# Changing a nanobody against an antibiotic biosynthesis monooxygenase

The target was an antibiotic biosynthesis monooxygenase from Microbacteriaceae.

Target sequence: MPDSADPVTLIATFRAQQGQGSTVMSLISAYGEVVRAEPGNIFFDIYTDRDDSHAFVIIERYQNHDAFQQHLGGAAGAEFNSHLGPLIEGDGSELQFLRMAP

Starting nanobody binder, numbered sequentially along the chain: QVQLVESGGGLVQAGDSLRLACAASGITKSSIVIGWFRQAPGKEREYIARILWSEESTYYADSVKGRYTISRDNAKNTAYLQMNSLKPEDTANYYCAALKLLLGGVLEGDFDYWGQGTQVTVSS

Predicted structure:
């Protein structure tokens, strides 16, 4: 059983297809407003690489495993995925789940 | 091209355990989600469990929580559904499905790749 008390922190990375950087930024900025309104979201911070505006880095934190599962089950996120997919390189984002250092 | 092959179904008695496997090929990224679904005769398909491959982050429907455990073997690209304390009402055709997760959520309708299903029959 997941420990519902532990926060969930992750980094998501992907690269926009050539010429799609601004479109992806607009799309994810709008989605970010929806995510930040979720009761269990702590933050959803959007970055690009300083030297490559097509390389996106998203840093996210949720209060616990239940909050993250609720985020994953949201219709807005599923719709966002359907719009994002054609605009990025490859077949998905890279996800890295983090442990807070003591 | 992602392909999914289920195995491990069969006929068991109430109270028994059974382990289903979903062998996936064509997976090239760590952001894939494997879902398990079941459909009993005359019923709508039920989304019962999922695992996010990269972190083993799992979800279970209330109908199976505490009795079913989903896991994966990274080296074999295989997900497993361990089903314990089986009941006649668990009788169904069980399907695995896959989705390439980008950033947002995962709903039942988002799964793009489907196995052919494996029958589980639990007699009383």
């Amino acid at each position: 059983m997941p420990d519902s008390a532990d926060p969930v922190t992750l980094i998501a990375t992907f690269r926009a297809q050539q010429g799609q950087g601004s479109t992806v930024m607009s799309l994810i900025s709008a989605y970010g407003e929806v995510v930040r309104a979720e009761p269990g979201n702590i933050f959803f911070d959007i970055y690009t690489d300083r030297d490559d505006s097509h390389a996106f880095v998203i840093i996210e934190r949720y209060q616990n495993h239940d909050a993250f599962q609720q985020h994953l089950g949201g219709a807005a996120g599923a719709e966002f995925n359907s719009h994002l997919g054609p605009l990025i390189e490859g077949d998905g984002s890279e996800l890295q789940f983090l442990r807070m250092a003591p | 091209q992602v392909q999914l092959v289920e195995s491990g179904g069969g006929l068991v008695q109430a109270g028994d355990s059974l382990r289903l496997a979903c062998a996936a090929s064509g997976i090239t990224k760590s952001s894939i989600v494997i879902g398990w679904f079941r459909q009993a005769p005359g019923k709508e398909r039920e989304y019962i469990a999922r695992i996010l491959w990269s972190e083993e982050s799992t979800y279970y429907a209330d109908s199976v929580k505490g009795r079913y455990t989903i896991s994966r073997d990274n080296a074999k690209n295989t997900a497993y559904l361990q089903m314990n304390s089986l009941k006649p009402e668990d009788t169904a055709n069980y399907y695995c499905a896959a989705l390439k997760l980008l950033l947002g959520g995962v709903l039942e309708g988002d799964f793009d790749y489907w196995g052919q299903g494996t029958q589980v029959t639990v007699s009383s």

All structures and binding outcomes described here were predicted by computation, and none was measured.

Trial 1. Changing binder Ser54 to Asn and Ser57 to Asp, both in CDR2, was flagged as having no predicted effect on affinity. Asp57 kept the serine's hydrogen bond to target Gln69 and added one to target His65, while position 54 went from marginal contact to none. The loss of a hydrogen bond from binder Ser30 to target Glu94 may have offset the gain. The starting design remained the current lead.

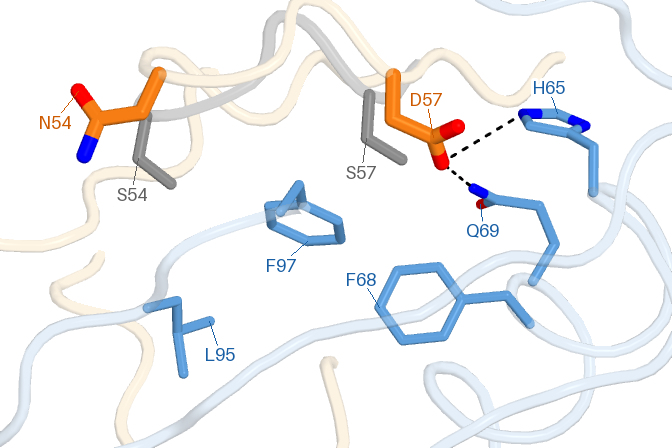
Binder Ser57 to Asp and Ser54 to Asn near target His65, Gln69 and Phe97, with old side chains gray, new ones orange and target residues blue. Each close-up shows one of several predicted models, with close polar atoms joined by dashes; only those that persist from model to model count as bonds in the text.

Trial 2. The CDR3 variant with Leu101 to Tyr, Gly105 to Arg and Val106 to Tyr, set against the current lead, was a weaker binder in prediction. The backbone of binder Gly105 and Val106 had hydrogen-bonded to target Leu72, Gly77 and Asn81. Bulkier residues may have disturbed this close approach, but the variant could not be placed reliably on the target and was dropped.

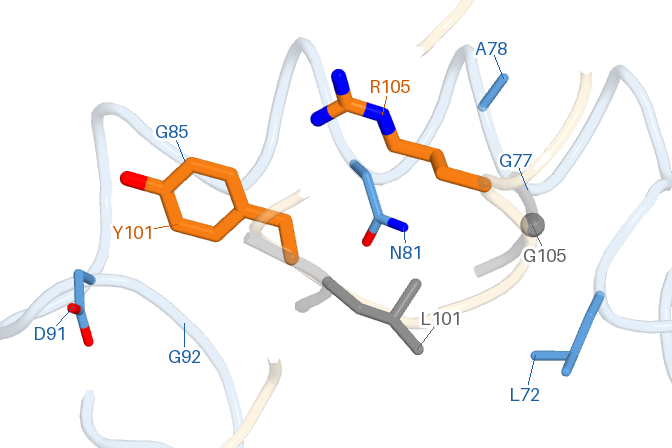
Binder Gly105 to Arg and Leu101 to Tyr, with target Leu72, Gly77, Asn81 and Gly92.

Trial 3. Ser31 to Lys in CDR1 and Ser54 to Lys in CDR2 had a neutral influence on predicted binding. Binder Lys31 traded a hydrogen bond to the backbone of target Ser93 for salt bridges with target Asp91 and Glu94, while Lys54 only grazed the surface. Binder Lys100 and Ser30 lost their bonds to those same acids, suggesting that the acids had merely switched partners. Neither change was kept.

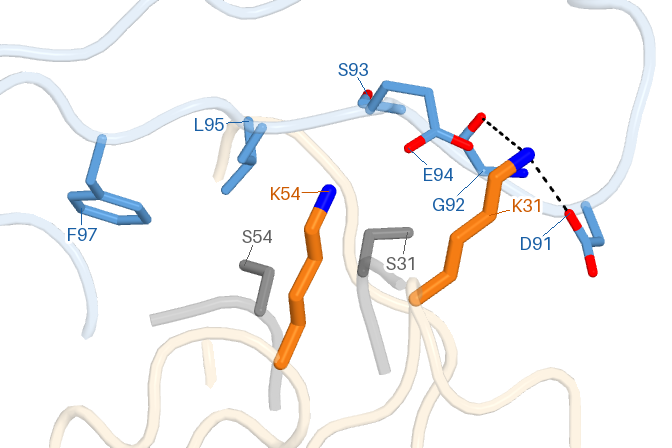
Binder Ser31 to Lys and Ser54 to Lys, with target Asp91, Glu94 and Leu95.

Trial 4. The variant with Ser57 to Asn and Gly105 to Leu was computed to be affinity-lowering and was set aside. No dependable model showed what became of the hydrogen bonds from binder Ser57 to target Gln69, or from binder Gly105 to target Gly77 and Asn81. As in trial 2, the loop may have needed glycine's small size or flexibility.

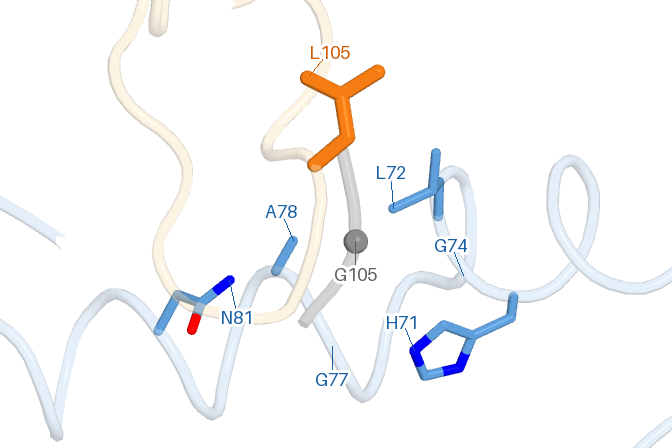
Binder Gly105 to Leu, with target Leu72, Gly77 and Asn81.

Trial 5. Glu55 to Asp in CDR2 and Asp110 to Met in CDR3 left predicted affinity about the same. Either acid at binder position 55 lay against target Phe97. Met110 rested on target Ala78 and Asn81, where aspartate had made little contact, but this brought no evident benefit. The current lead stood.

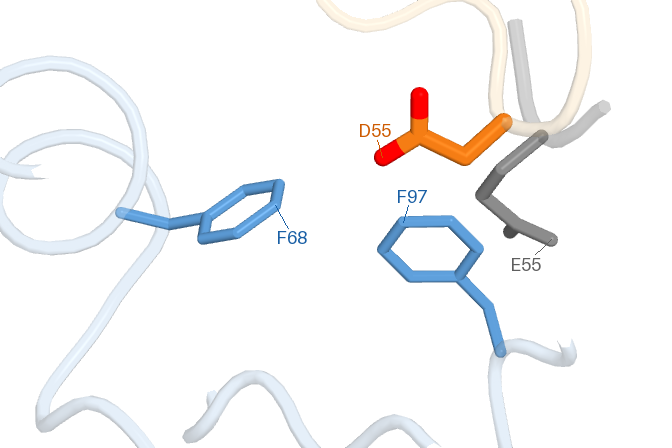
Binder Glu55 to Asp, with target Phe68 and Phe97.

Trial 6. The variant with Ser54 to Ala and Gly104 to Val was modelled as a stronger binder than the current lead, and replaced it. Binder Gly104 had offered a backbone hydrogen bond to target Asn81, whereas valine fitted against target His71, Leu72 and Gly77. Ala54 made no lasting contact, so the added nonpolar packing was the likelier cause, apparently outweighing the loop's lost bonds to target Asn81.

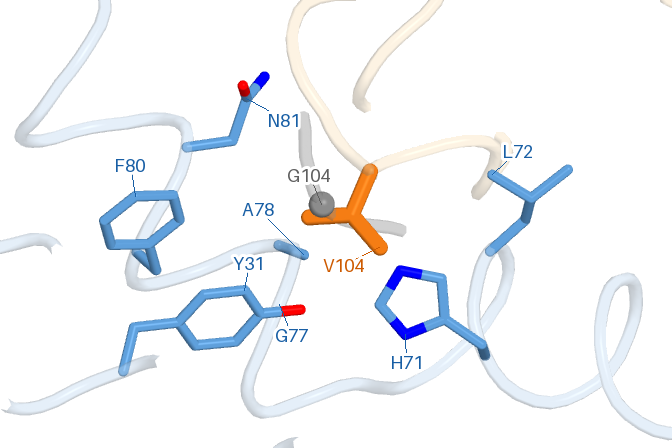
Binder Gly104 to Val, with target His71, Leu72, Gly77 and Asn81.

Trial 7. Glu55 to Leu, Leu103 to Phe and Val104 to Gly together favored predicted binding, and all were carried forward. Binder Leu103 had touched target Phe14 and Phe80. The larger ring also reached target Ala12, Ile28, Tyr31, Phe44, Ile58 and Leu84, apparently filling a hydrophobic pocket. The restored Gly104 regained its bond to target Asn81, and nonpolar Leu55 spanned target Val8 as well as Phe97. The contributions could not be separated.

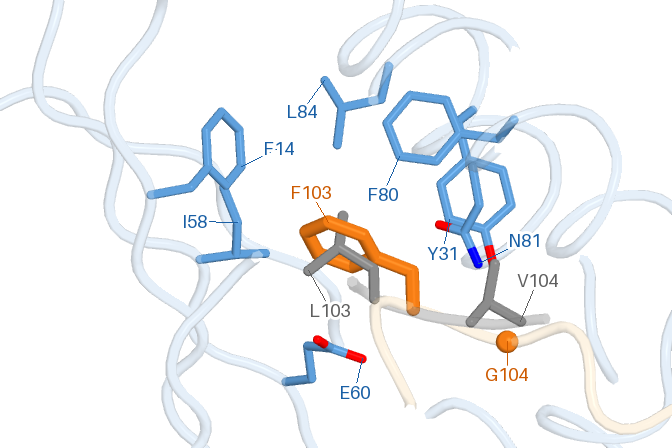
Binder Leu103 to Phe and Val104 to Gly, with target Phe14, Tyr31, Ile58, Phe80 and Asn81.

Trial 8. The variant with Leu52 to Arg in CDR2 and Leu107 to Ser in CDR3 was predicted to be strongly affinity-lowering. It gave no trustworthy complex and was discarded. Binder Leu52 had sat against target Phe68 and Phe97, while Leu107 only brushed target Gly73. Placing a charge on that hydrophobic patch was therefore the more plausible cause.

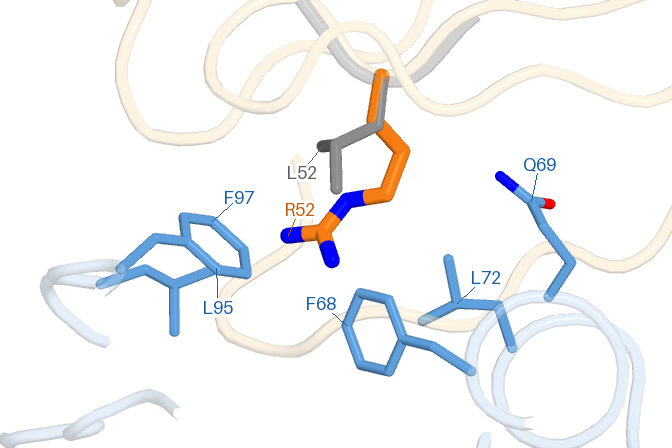
Binder Leu52 to Arg, laid onto the earlier design's pose, with target Phe68, Leu72 and Phe97.

Trial 9. Leu55 to Asp, Phe103 to Leu and Asp110 to Met were flagged for a large predicted loss of affinity and were not kept. Binder Leu103 fell short of target Ala12, Tyr31, Phe44 and Leu84, and Asp55 lost target Val8. Met110 made the same contacts as in the neutral trial 5, which pointed to reduced hydrophobic packing at the other two positions.

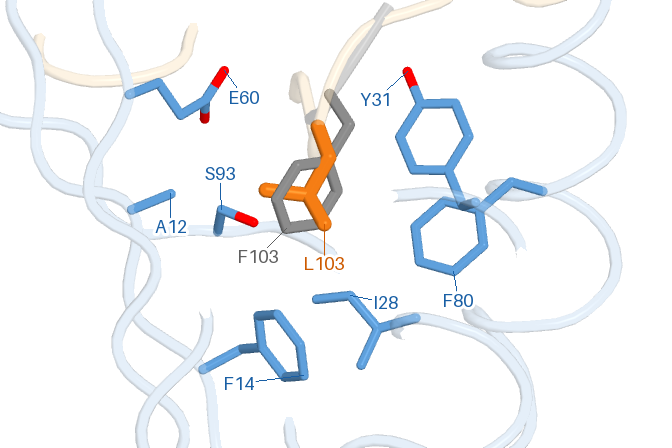
Binder Phe103 to Leu, with target Ala12, Phe14, Ile28, Tyr31 and Phe80.

Trial 10. The variant with Thr58 to Val in CDR2 and Gly104 to Ile was computed to bind far more weakly than the current lead, which stayed. Binder position 58 remained marginal. Ile104 met target His71 and Gly77 but gave up the bond to target Asn81, and binder Phe103 lost its backbone bond to target His71. Valine had been accepted beside Leu103, so the larger Phe103 may have left less room for a branched neighbor.

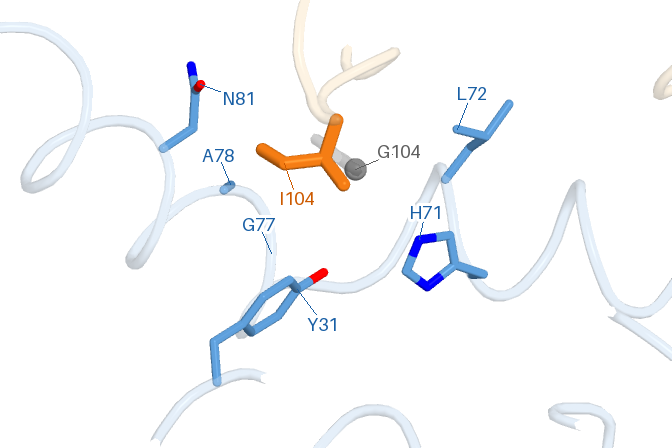
Binder Gly104 to Ile, with target His71, Gly77 and Asn81.

Trial 11. Leu55 to Ile, Lys100 to Asn and Gly104 to Pro disfavored predicted binding and were rejected. Binder Ile55 added contact with target Phe68, but uncharged Asn100 lost the CDR3 salt bridge to target Asp91. Pro104, which has no backbone amide hydrogen, lay against target Phe68 and Leu95 instead of bonding to target Asn81. Either loss could have contributed.

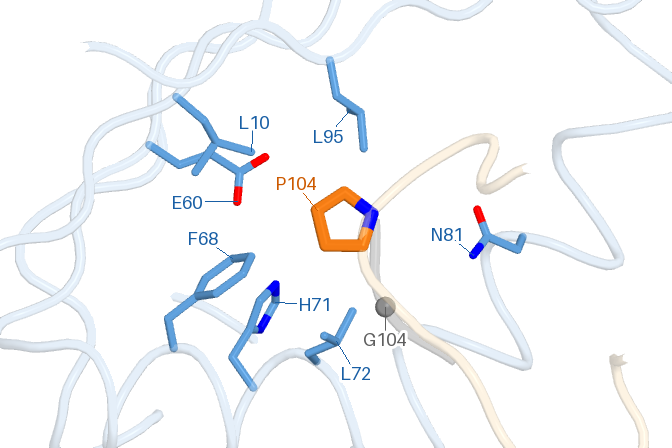
Binder Gly104 to Pro, with target Phe68, Asn81 and Leu95.

Trial 12. The variant with Leu55 to Tyr, Glu56 to Asp and Phe103 to Leu was modelled as affinity-lowering and was not retained. Binder Leu103 again missed target Tyr31, Phe44 and Leu84, while position 56 stayed peripheral. Tyr55 added contacts with target His65 and Phe68, which may explain why the decline was smaller than in trial 9.

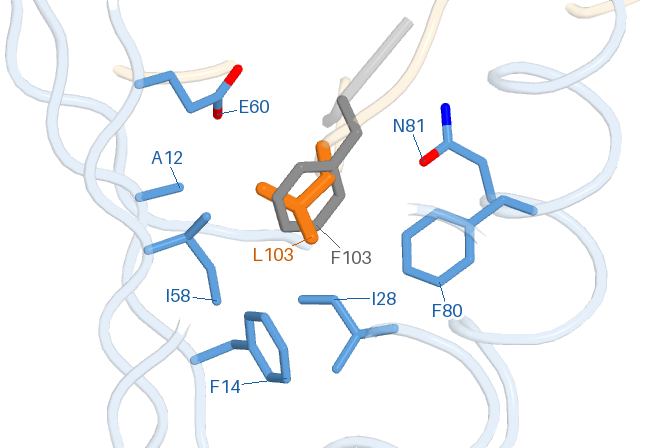
Binder Phe103 to Leu, with target Phe14, Ile28, Ile58 and Phe80.

Trial 13. Ser30 to Gly in CDR1 and Phe103 to Tyr brought a large drop in predicted affinity, so the current lead stood. Binder position 30 hardly met the target in either form. Tyr103 hydrogen-bonded to target Glu60 but lost target Phe14 and Leu84, and binder Gly104 and Gly105 lost backbone bonds to target Asn81 and Leu72. Accommodating the polar hydroxyl may have shifted both ring and loop.

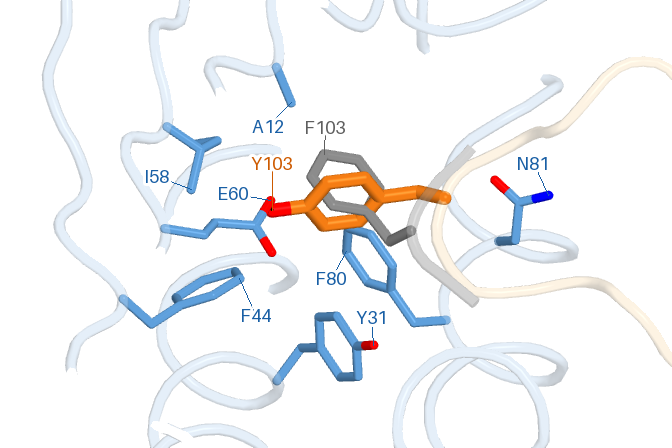
Binder Phe103 to Tyr, with target Tyr31, Phe44, Glu60 and Phe80.

Trial 14. The variant with Leu102 to Tyr, Phe103 to Tyr and Gly105 to Pro, set against the current lead, was a far weaker binder in prediction and was dropped. Binder Leu102 had rested on target Asn81, Gly92 and Ser93, but the new contacts could not be established. The changes at 103 and 105 echoed earlier losses, although no single cause was isolated.

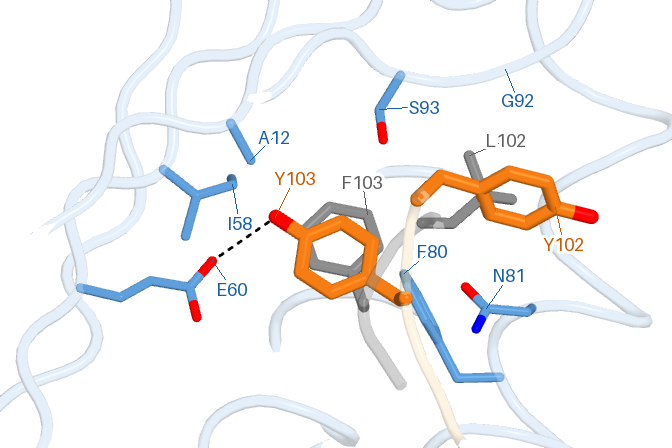
Binder Phe103 to Tyr and Leu102 to Tyr, with target Glu60, Phe80, Asn81 and Ser93.

Trial 15. Ser30 to Arg, Thr58 to Pro and Asp112 to Lys favored predicted binding and entered the current lead. Where serine had scarcely reached the target, the long, positive Arg30 formed a salt bridge with target Glu94. This was the only evident new interaction, and so a possible cause. Binder Pro58 merely skirted target Gln69, and CDR3 position 112 still made no stable contact.

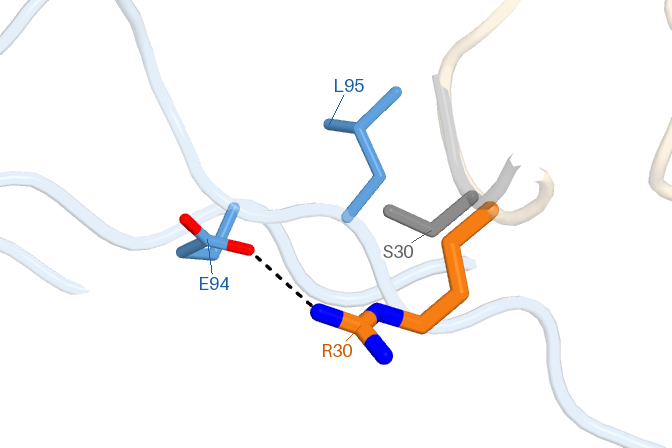
Binder Ser30 to Arg, with target Glu94 and Leu95.

Trial 16. The variant with Glu56 to Asp and Leu107 to Gly was predicted to be affinity-enhancing and was kept. The changes removed faint contacts with target Met1, Gly73 and Ala78, and binder Ser31 lost contact with target Leu95. The contacts did not explain the improvement.

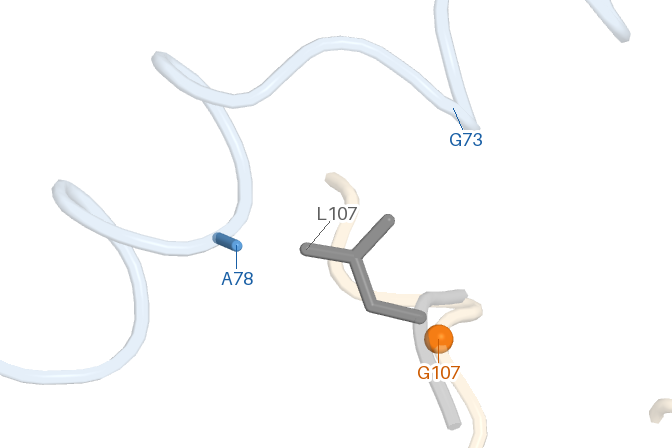
Binder Leu107 to Gly, with target Gly73 and Ala78.

The design from trial 16 was the best overall, with a confidently modelled interface and far better predicted binding than the start. It carried Ser30 to Arg, Ser54 to Ala, Glu55 to Leu, Glu56 to Asp, Thr58 to Pro, Leu103 to Phe, Leu107 to Gly and Asp112 to Lys.

Final sequence: QVQLVESGGGLVQAGDSLRLACAASGITKRSIVIGWFRQAPGKEREYIARILWALDSPYYADSVKGRYTISRDNAKNTAYLQMNSLKPEDTANYYCAALKLLFGGVGEGDFKYWGQGTQVTVSS

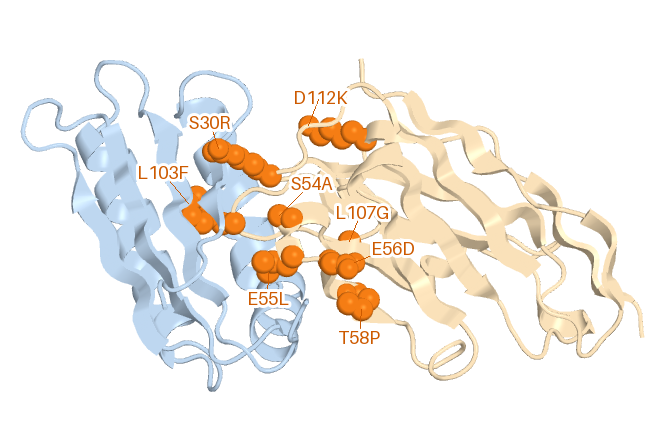
The whole final complex, with the target pale blue, the binder pale orange and side chains that differ from the start as orange spheres.

Against this target, the predictions favored a CDR3 that placed a large, nonpolar ring, binder Phe103, in the pocket lined by target Phe14, Tyr31, Phe44 and Phe80. Beside that ring they favored glycines at 104 and 105, whose backbones bonded to target Asn81 and Leu72, flanked by the aliphatic binder residues Leu101, Leu102 and Val106. In CDR2 they favored nonpolar Leu52, Ala54 and Leu55 around target Phe97, with polar binder Arg50 and Ser57 bonding to target Gln69. Positive residues at binder positions 100 and, less certainly, 30 suited target Asp91 and Glu94.

The predictions disfavored variants with leucine or tyrosine in place of binder Phe103, isoleucine or proline at 104 beside that ring, or any tested replacement of Gly105. The same held for charged residues in place of Leu52 or Leu55, and for removal of the charge at 100. Because every trial combined changes, each of these preferences remained an inference.